The target is a Halobacterial output domain-containing protein from Halobacterium, and the sequence used here may be just one domain of it. The binder is a nanobody, numbered sequentially along its chain rather than by an antibody scheme.

Target sequence: MTDDNHRSHSCSGRDGTRCRFTISEYDRASIGVVEAVATATDRDAGSLPPLGRVIDPDALDDLLGRGGDVEITFEYADAEVTVQGDGTVFVTGD

Starting nanobody: EVQLVESGGGLVQPGGSLRLSCAASGRTEGIYYMGWFRQAPGKGRELVASINWDDGTTYYPDSVEGRFTISRDNAKRMVYLQMNSLRAEDTAVYYCAALAWTGGGTAYYYWGQGTQVTVSS

Predicted complex (target, then binder):
Amino acid sequence: MTDDNHRSHSCSGRDGTRCRFTISEYDRASIGVVEAVATATDRDAGSLPPLGRVIDPDALDDLLGRGGDVEITFEYADAEVTVQGDGTVFVTGD
Amino acid sequence: EVQLVESGGGLVQPGGSLRLSCAASGRTEGIYYMGWFRQAPGKGRELVASINWDDGTTYYPDSVEGRFTISRDNAKRMVYLQMNSLRAEDTAVYYCAALAWTGGGTAYYYWGQGTQVTVSS
């Protein structure tokens, strides 16, 4: 079974650890966020704590229907994560 | 901003029940979700219940499924956590949390000071 994941991302910023992802093609926003953080921190997604430990996954899905003018910012897996309503995700690692 | 005050914590025996309350005040019109988190000694903070502020839809992780029930009273700006069938591993400080818009396009979590729940024989 193939994981047809057409992710794109770039990393830049003052400390070189801010990464931008697009997650709008995932079935659940929570899956996209975990994959983005795993990529940004060079870790396996399975090694990360459950996302539901820090945020209601349904809040993320609800956000994706609101467009790019709104966002949620939270801490997850020692990174700062911002999820925008258009499916853009920023991850700033330590 | 949003201010949260928890109450209802205490000492109970295994198998017992407690009901936690959380009062929200301040700029509560921007609340998107409310919930309860807990932090046991030596562990990270974890979500144990969440409720969509508008439609009342709830979320529970597997660790409390069937034992905890979140409810709301939007008119009083209250959220409640009914905890049944308590176990020793439920011992933690319980925090009320609100995910709320603060006037820009960004939502943040706001936290209460926490209330201690201790489950001990």
């Amino acid at each position: 079974m193939t994981d047809d994941n057409h992710r794109s991302h770039s990393c830049s910023g003052r400390d070189g650890t801010r990464c931008r992802f697009t997650i709008s093609e995932y079935d659940r926003a929570s899956i996209g966020v975990v994959e983005a953080v795993a990529t940004a921190t060079d870790r396996d997604a399975g090694s990360l704590p459950p996302l539901g430990r820090v945020i209601d996954p349904d809040a993320l899905d609800d956000l994706l229907g609101r467009g790019g003018d709104v966002e949620i910012t939270f801490e997850y897996a020692d990174a700062e994560v911002t999820v925008q309503g258009d499916g853009t995700v920023f991850v700033t690692g330590d | 901003e949003v201010q949260l005050v928890e109450s209802g914590g205490g000492l109970v025996q295994p198998g017992g029940s407690l009901r936690l309350s959380c009062a929200a005040s301040g700029r509560t019109e921007g609340i998107y979700y409310m919930g309860w988190f807990r932090q046991a000694p030596g562990k990270g903070r974890e979500l144990v219940a969440s409720i969509n502020w508008d439609d009342g839809t709830t979320y529970y992780p597997d660790s409390v499924e069937g034992r905890f029930t979140i409810s709301r009273d939007n008119a009083k700006r209250m959220v409640y956590l009914q905890m049944n069938s308590l176990r020793a591993e439920d011992t933690a400080v319980y925090y009320c949390a609100a995910l709320a818009w603060t006037g820009g396009g960004t939502a943040y979590y706001y936290w209460g000071q926490g209330t201690q729940v201790t489950v001990s024989s």

The site on the target has a largely helical stretch from G52 to R66, dotted with acidic residues, and a loop and strand from D69 to F74. The nanobody's CDR3 runs along the strand, while CDR1, CDR2 and part of the framework face the helical stretch. All structures and outcomes here are computed predictions, not laboratory measurements. Each round tests one mutation against the reference, the best design so far.

What does A107E do in CDR3, where alanine packs on target I72 and forms backbone hydrogen bonds with target E71 and T73? The modelled interface deteriorates sharply. No reliable binding arrangement emerges for the variant. A long, charged side chain probably fits poorly beside hydrophobic I72 and acidic E71.

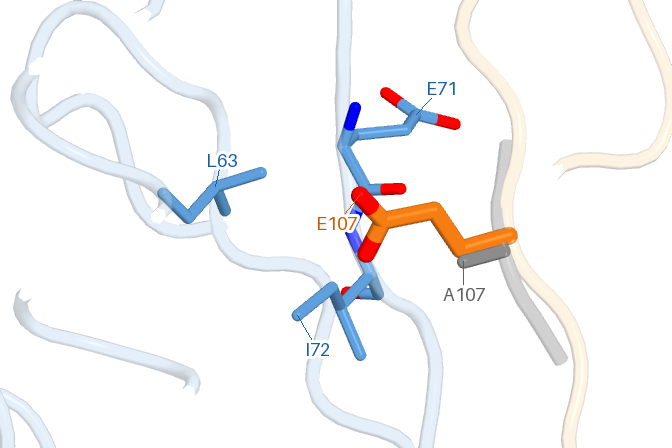
A107E laid onto the earlier pose near target L63, E71 and I72, with the old side chain gray, the new one orange and target residues blue. These views use one predicted model apiece and draw its polar contacts as dashes; a bond that most other predictions lack is treated as absent in the text.

CDR3's L99 also rests against target I72, so how does L99V fare? It is predicted to bind far worse. Again the complex cannot be placed with confidence. Valine is hydrophobic too, but it may be too short to fill the space against I72.

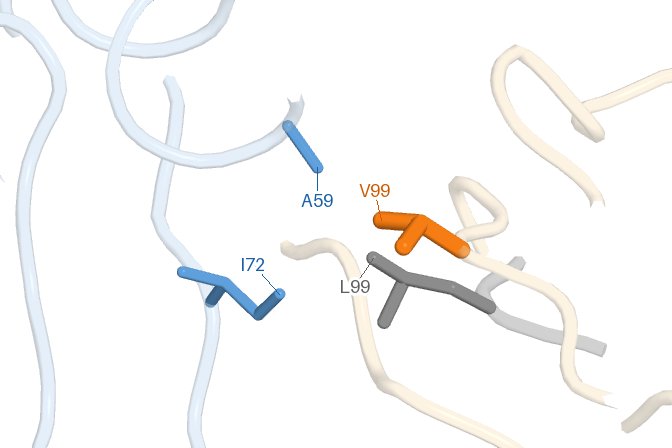
L99V with target A59 and I72.

What follows from T106L, at a CDR3 threonine that packs on target E71 and hydrogen bonds to it? Predicted binding is reduced. Leucine keeps the packing but has no hydroxyl for the bond, and the neighboring binder residues A107 and Y108 lose hold of target T73. The hydroxyl may help keep CDR3 aligned with the strand.

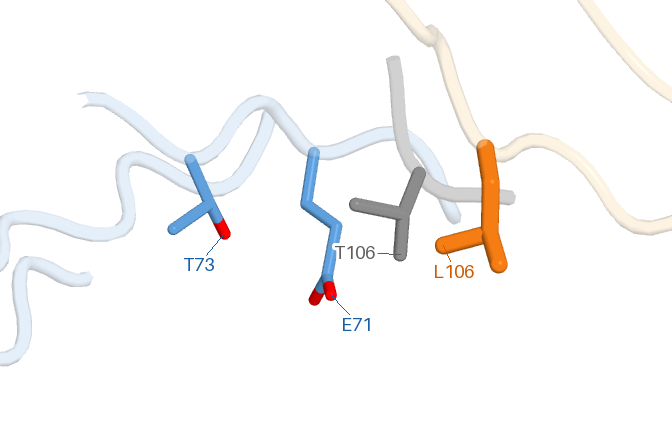
T106L with target E71 and T73.

In CDR2, N52 only grazes target D62. What happens with N52R? The modelled interface improves, and this variant becomes the reference. Arginine forms a salt bridge with D62, which apparently outweighs any repulsion from target R66 nearby.

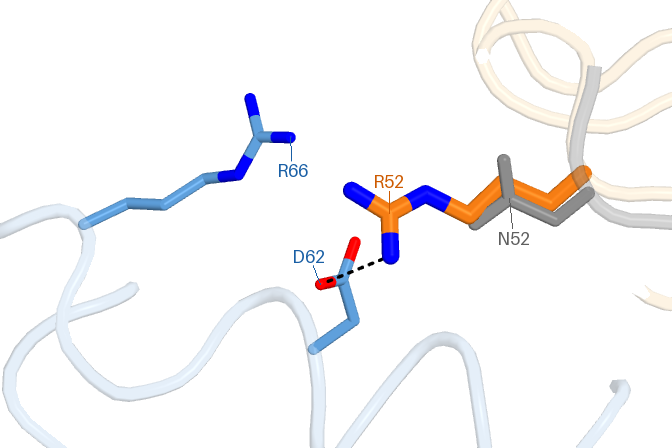
N52R with target D62 and R66.

How does the complex respond to W101F, when this CDR3 tryptophan packs on target L63 and V70 and hydrogen bonds to the backbone of target E71? Predicted binding is essentially unchanged, and tryptophan stays. Phenylalanine retains only the V70 contact, suggesting that an aromatic ring there supplies most of what is needed.

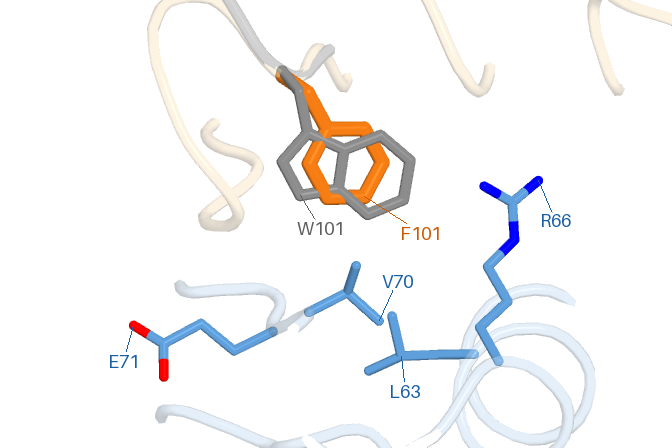
W101F with target L63, R66, V70 and E71.

CDR2's S50 sits against target D56 and hydrogen bonds to it. What is the effect of S50H? Computed binding goes down steeply. Histidine keeps those contacts, but binder Y32 loses its hydrogen bonds to the backbone of target A59 and L63 and its packing on I72. The larger ring may push the partners out of alignment.

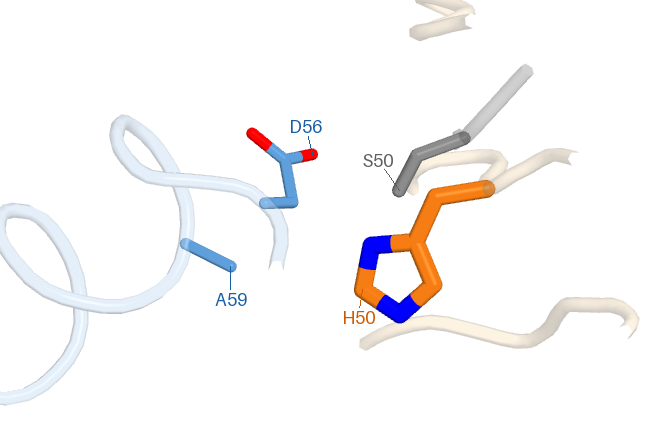
S50H with target D56 and A59.

Where does Y109L lead, given that this CDR3 tyrosine lies against target I55 and F74? The mutation is predicted to destabilize the complex greatly. The variant has no dependable modelled arrangement on the target. Leucine presumably lacks the reach or the flat surface that tyrosine offers these hydrophobic residues.

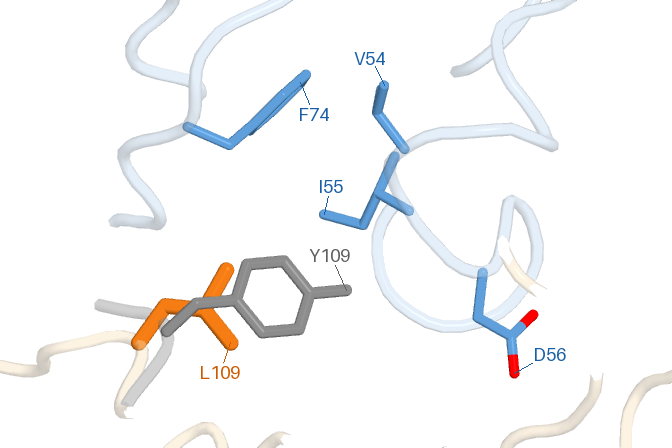
Y109L laid onto the earlier pose near target V54, I55, D56 and F74.

What about T106I, which keeps threonine's branched shape at the position hydrogen bonded to target E71? Predicted binding is greatly reduced. Isoleucine packs on E71 without bonding to it, and binder Y32 and E46 shed contacts elsewhere. Leucine and isoleucine both lack the hydroxyl, which points to that group as the likely requirement.

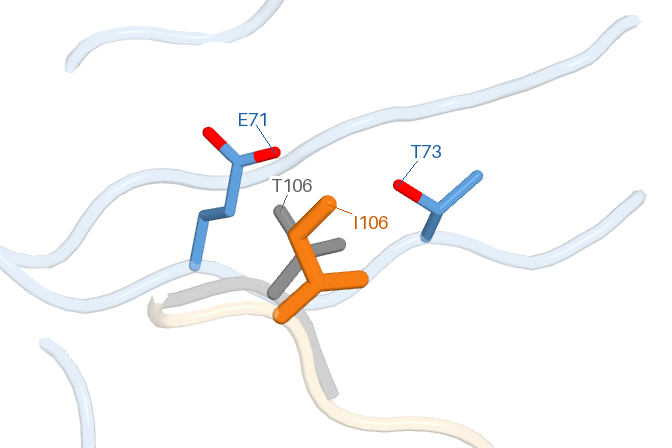
T106I with target E71 and T73.

E29, in CDR1, has no lasting contact with the target. What comes of E29D? The variant is predicted to bind better and becomes the reference, now carrying N52R/E29D. Aspartate makes no lasting contact either, so the contacts do not explain the gain. An effect on the shape of the loop is possible.

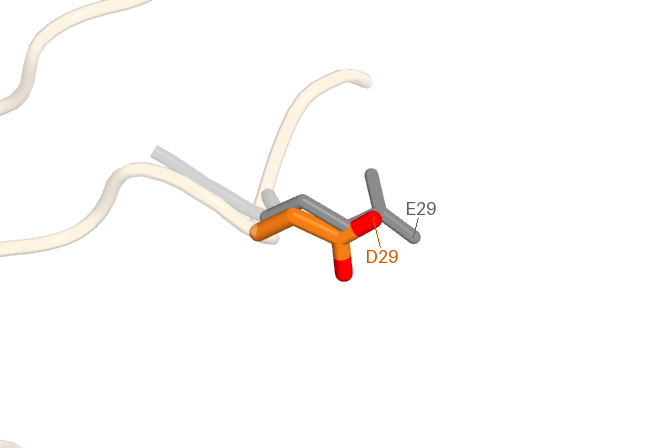
E29D, with no target residue close enough to be drawn.

How does Y59T play out in CDR2, where tyrosine covers target D56 and P57? The modelled interface deteriorates badly. Threonine hydrogen bonds to target D58 instead, while binder Y32 slips off target A59 and I72. Aromatic rings often stack well on proline, and the new polar contact seems a poor substitute.

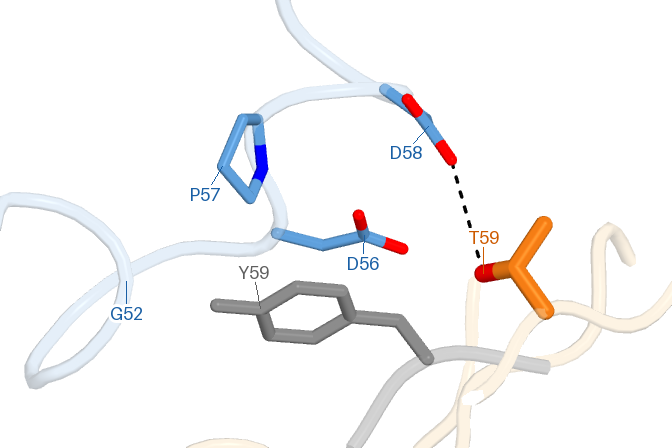
Y59T with target G52, D56, P57 and D58.

In the current reference, Y109 packs on target F74 and hydrogen bonds to the backbone of target V54. What does Y109R bring? Computed binding goes down. Arginine preserves the hydrogen bond but not the packing. Taken with the leucine variant, this suggests that the position benefits from both a ring and a polar tip.

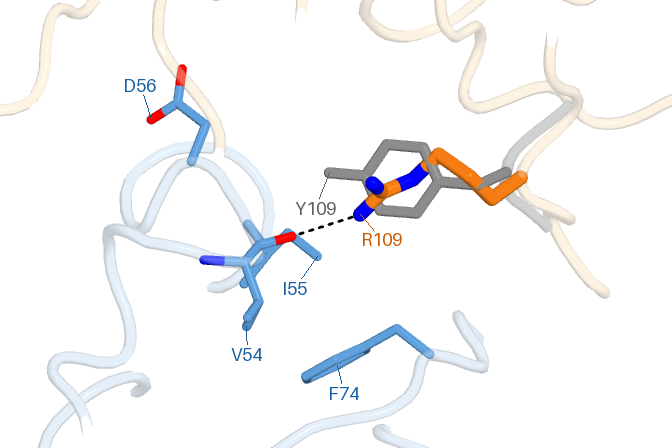
Y109R with target V54, I55, D56 and F74.

What happens when R52K changes the residue that pairs with target D62 and lies close to target R66? Predicted binding stays about level, so the reference keeps arginine. Lysine forms the salt bridge too, without the close approach to R66. Either positive side chain appears to serve.

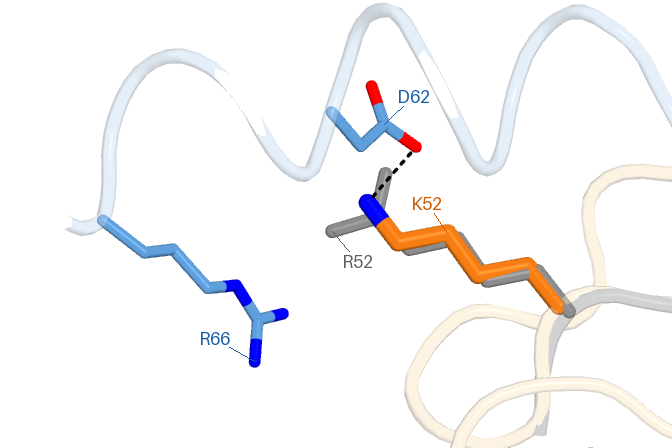
R52K with target D62 and R66.

CDR1's Y33 packs on target D56 and A59 and hydrogen bonds to the backbone of target D58 and A59. How does Y33F compare? It is predicted to bind worse. Phenylalanine packs on target I55 and A59 without those bonds, binder S50 loses its bond to D56, and binder Y32 loosens. The missing hydroxyl probably helps position this whole cluster.

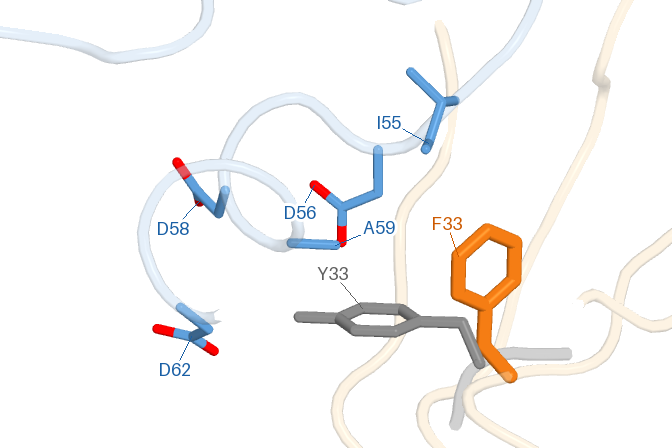
Y33F with target I55, D56, D58, A59 and D62.

What does adding a side chain through G105L do, where CDR3 pairs its backbone with that of target E71? Computed binding hardly moves, and glycine is retained. Leucine keeps the backbone bond and adds packing on target D69 and V70. There seems to be room here, but little reward for filling it.

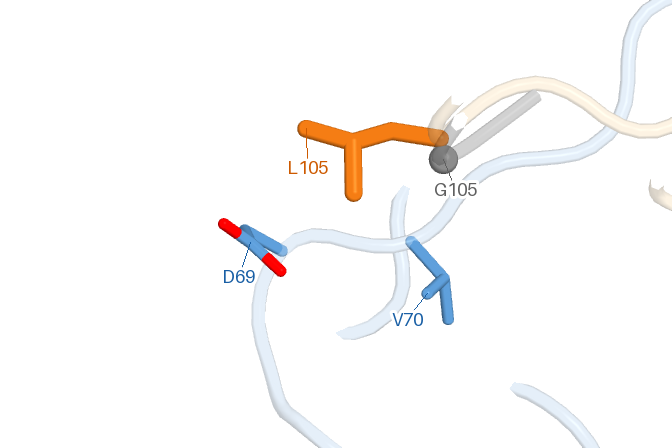
G105L with target D69 and V70.

CDR1's Y32 packs on target A59, D62 and I72, and hydrogen bonds to D62 and the backbone of A59 and L63. What is the result of Y32E? It is predicted to destabilize the complex severely. Glutamate trades all of this for a salt bridge with target R66, and binder Y33, W101 and T106 lose hydrogen bonds too. An ion pair apparently cannot replace a ring that spans helix and strand.

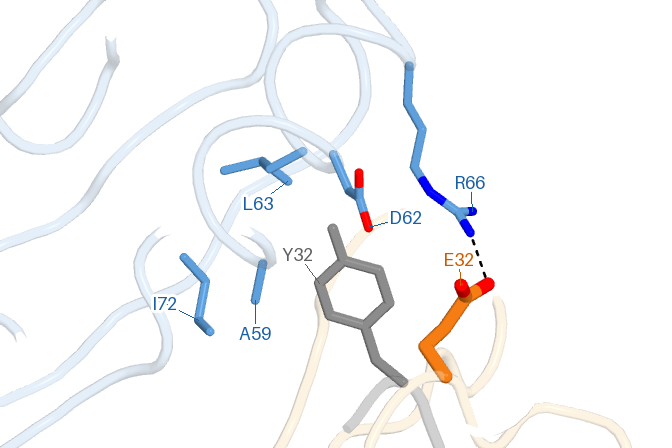
Y32E with target A59, D62, L63, R66 and I72.

How does S50H behave now that the reference carries E29D, with the serine still bonded to target D56? Once more, predicted binding is greatly reduced. Histidine holds on to D56, but binder Y32 loses contacts with target A59 and L63, and binder Y59 gains contact with target G52. The repeated shift supports the idea that this spot needs a small residue.

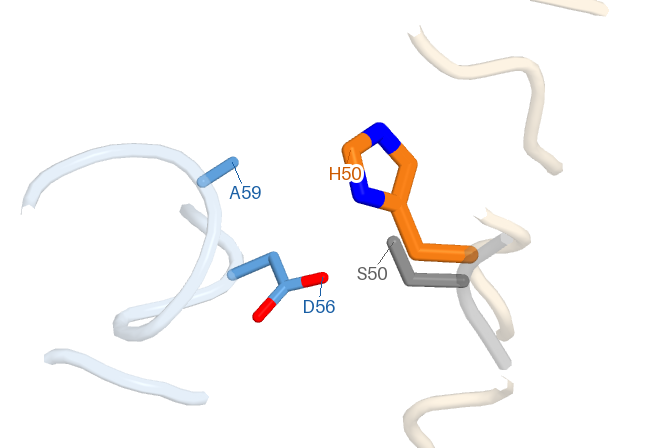
S50H in the newer reference, with target D56 and A59.

What follows when R52Q puts a neutral side chain in place of the arginine paired with target D62? Computed binding goes down sharply. Glutamine scarcely reaches D62, much like the original asparagine. Since lysine is tolerated, positive charge is the likely key to this position.

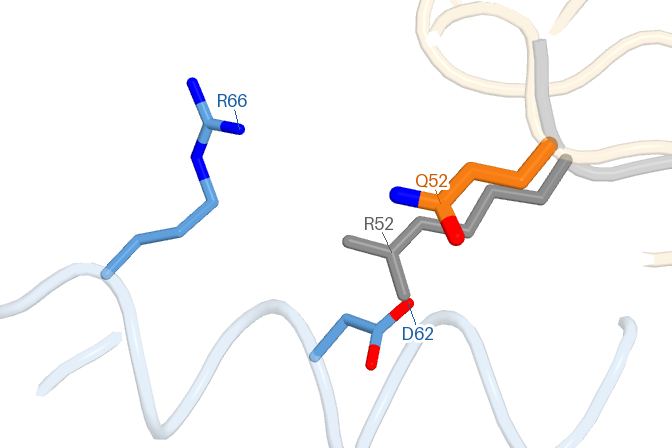
R52Q with target D62 and R66.

How does W101D turn out, replacing the ring that meets target L63, V70 and the E71 backbone? The variant is predicted to bind much worse. Aspartate only brushes V70, and binder Y32 loses contacts with target A59 and L63, although binder D54 gains a salt bridge with target R66. Unlike phenylalanine, a small charged residue probably leaves this hydrophobic patch uncovered.

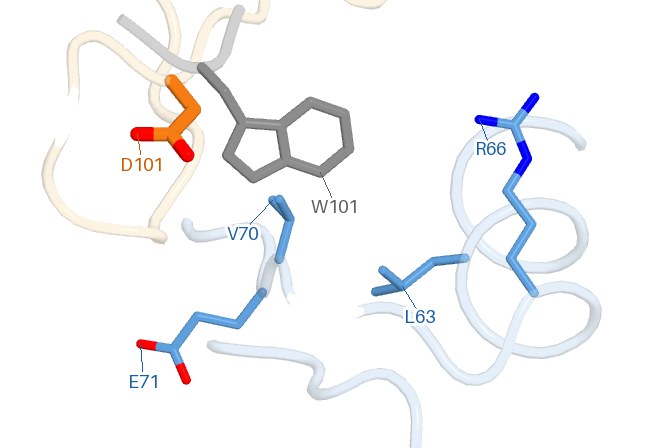
W101D with target L63, R66, V70 and E71.

And what does L99F make of leucine's place against target I72? The modelled interface deteriorates greatly. Phenylalanine still packs on I72 and also reaches target A59, so lost contacts do not account for the drop. With valine faring poorly as well, the space may be closely matched to leucine's size and shape.

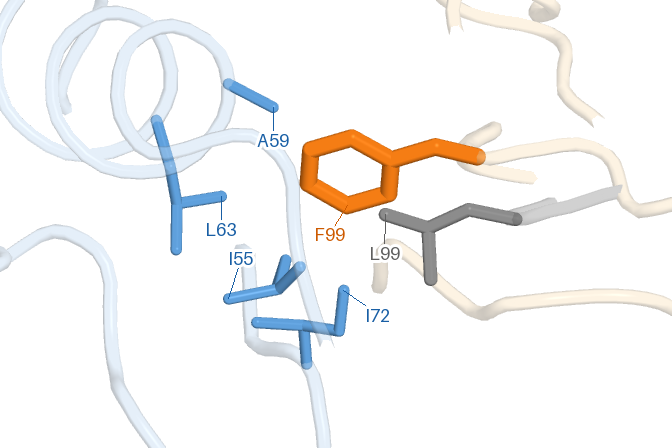
L99F with target I55, A59, L63 and I72.

The best design overall carries E29D/N52R and is predicted to bind far better than the starting nanobody, with a confidently modelled interface.

Final nanobody: EVQLVESGGGLVQPGGSLRLSCAASGRTDGIYYMGWFRQAPGKGRELVASIRWDDGTTYYPDSVEGRFTISRDNAKRMVYLQMNSLRAEDTAVYYCAALAWTGGGTAYYYWGQGTQVTVSS

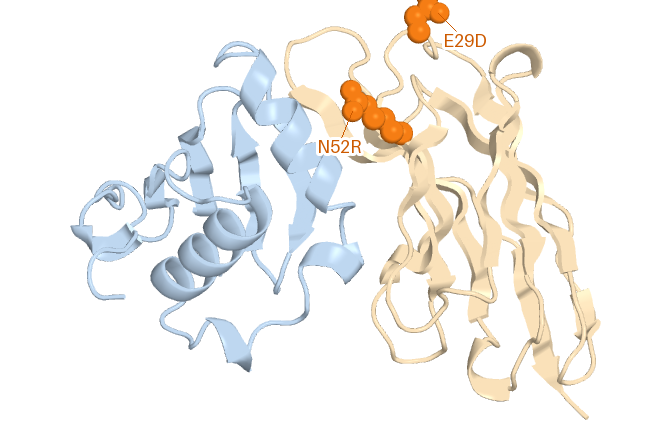
The whole final complex, with the target pale blue, the binder pale orange and the side chains that differ from the start as orange spheres.

Along the target's helical stretch, the predictions favor tyrosine at binder positions 32 and 33, where rings pack around target A59 and polar groups bond to the backbone. They also favor tyrosine at binder position 59 over target P57, a small serine at 50 against target D56, and arginine or lysine at 52 opposite target D62. Aspartate at binder position 29 is favored for reasons the contacts leave open.

Along the strand, the predictions favor CDR3 backbone pairing with target E71 and T73, with a hydroxyl at binder position 106 and alanine at 107. The hydrophobic surface is best met by leucine at 99 against target I72, an aromatic residue at 101 against target V70, and tyrosine at 109 against target F74, while 105 accepts glycine or leucine. The changes to avoid are acidic residues at 32, 101 or 107, extra bulk at 50, a different size at 99, loss of the charge at 52, and removal of the hydroxyls at 33 and 106 or the rings at 59 and 109.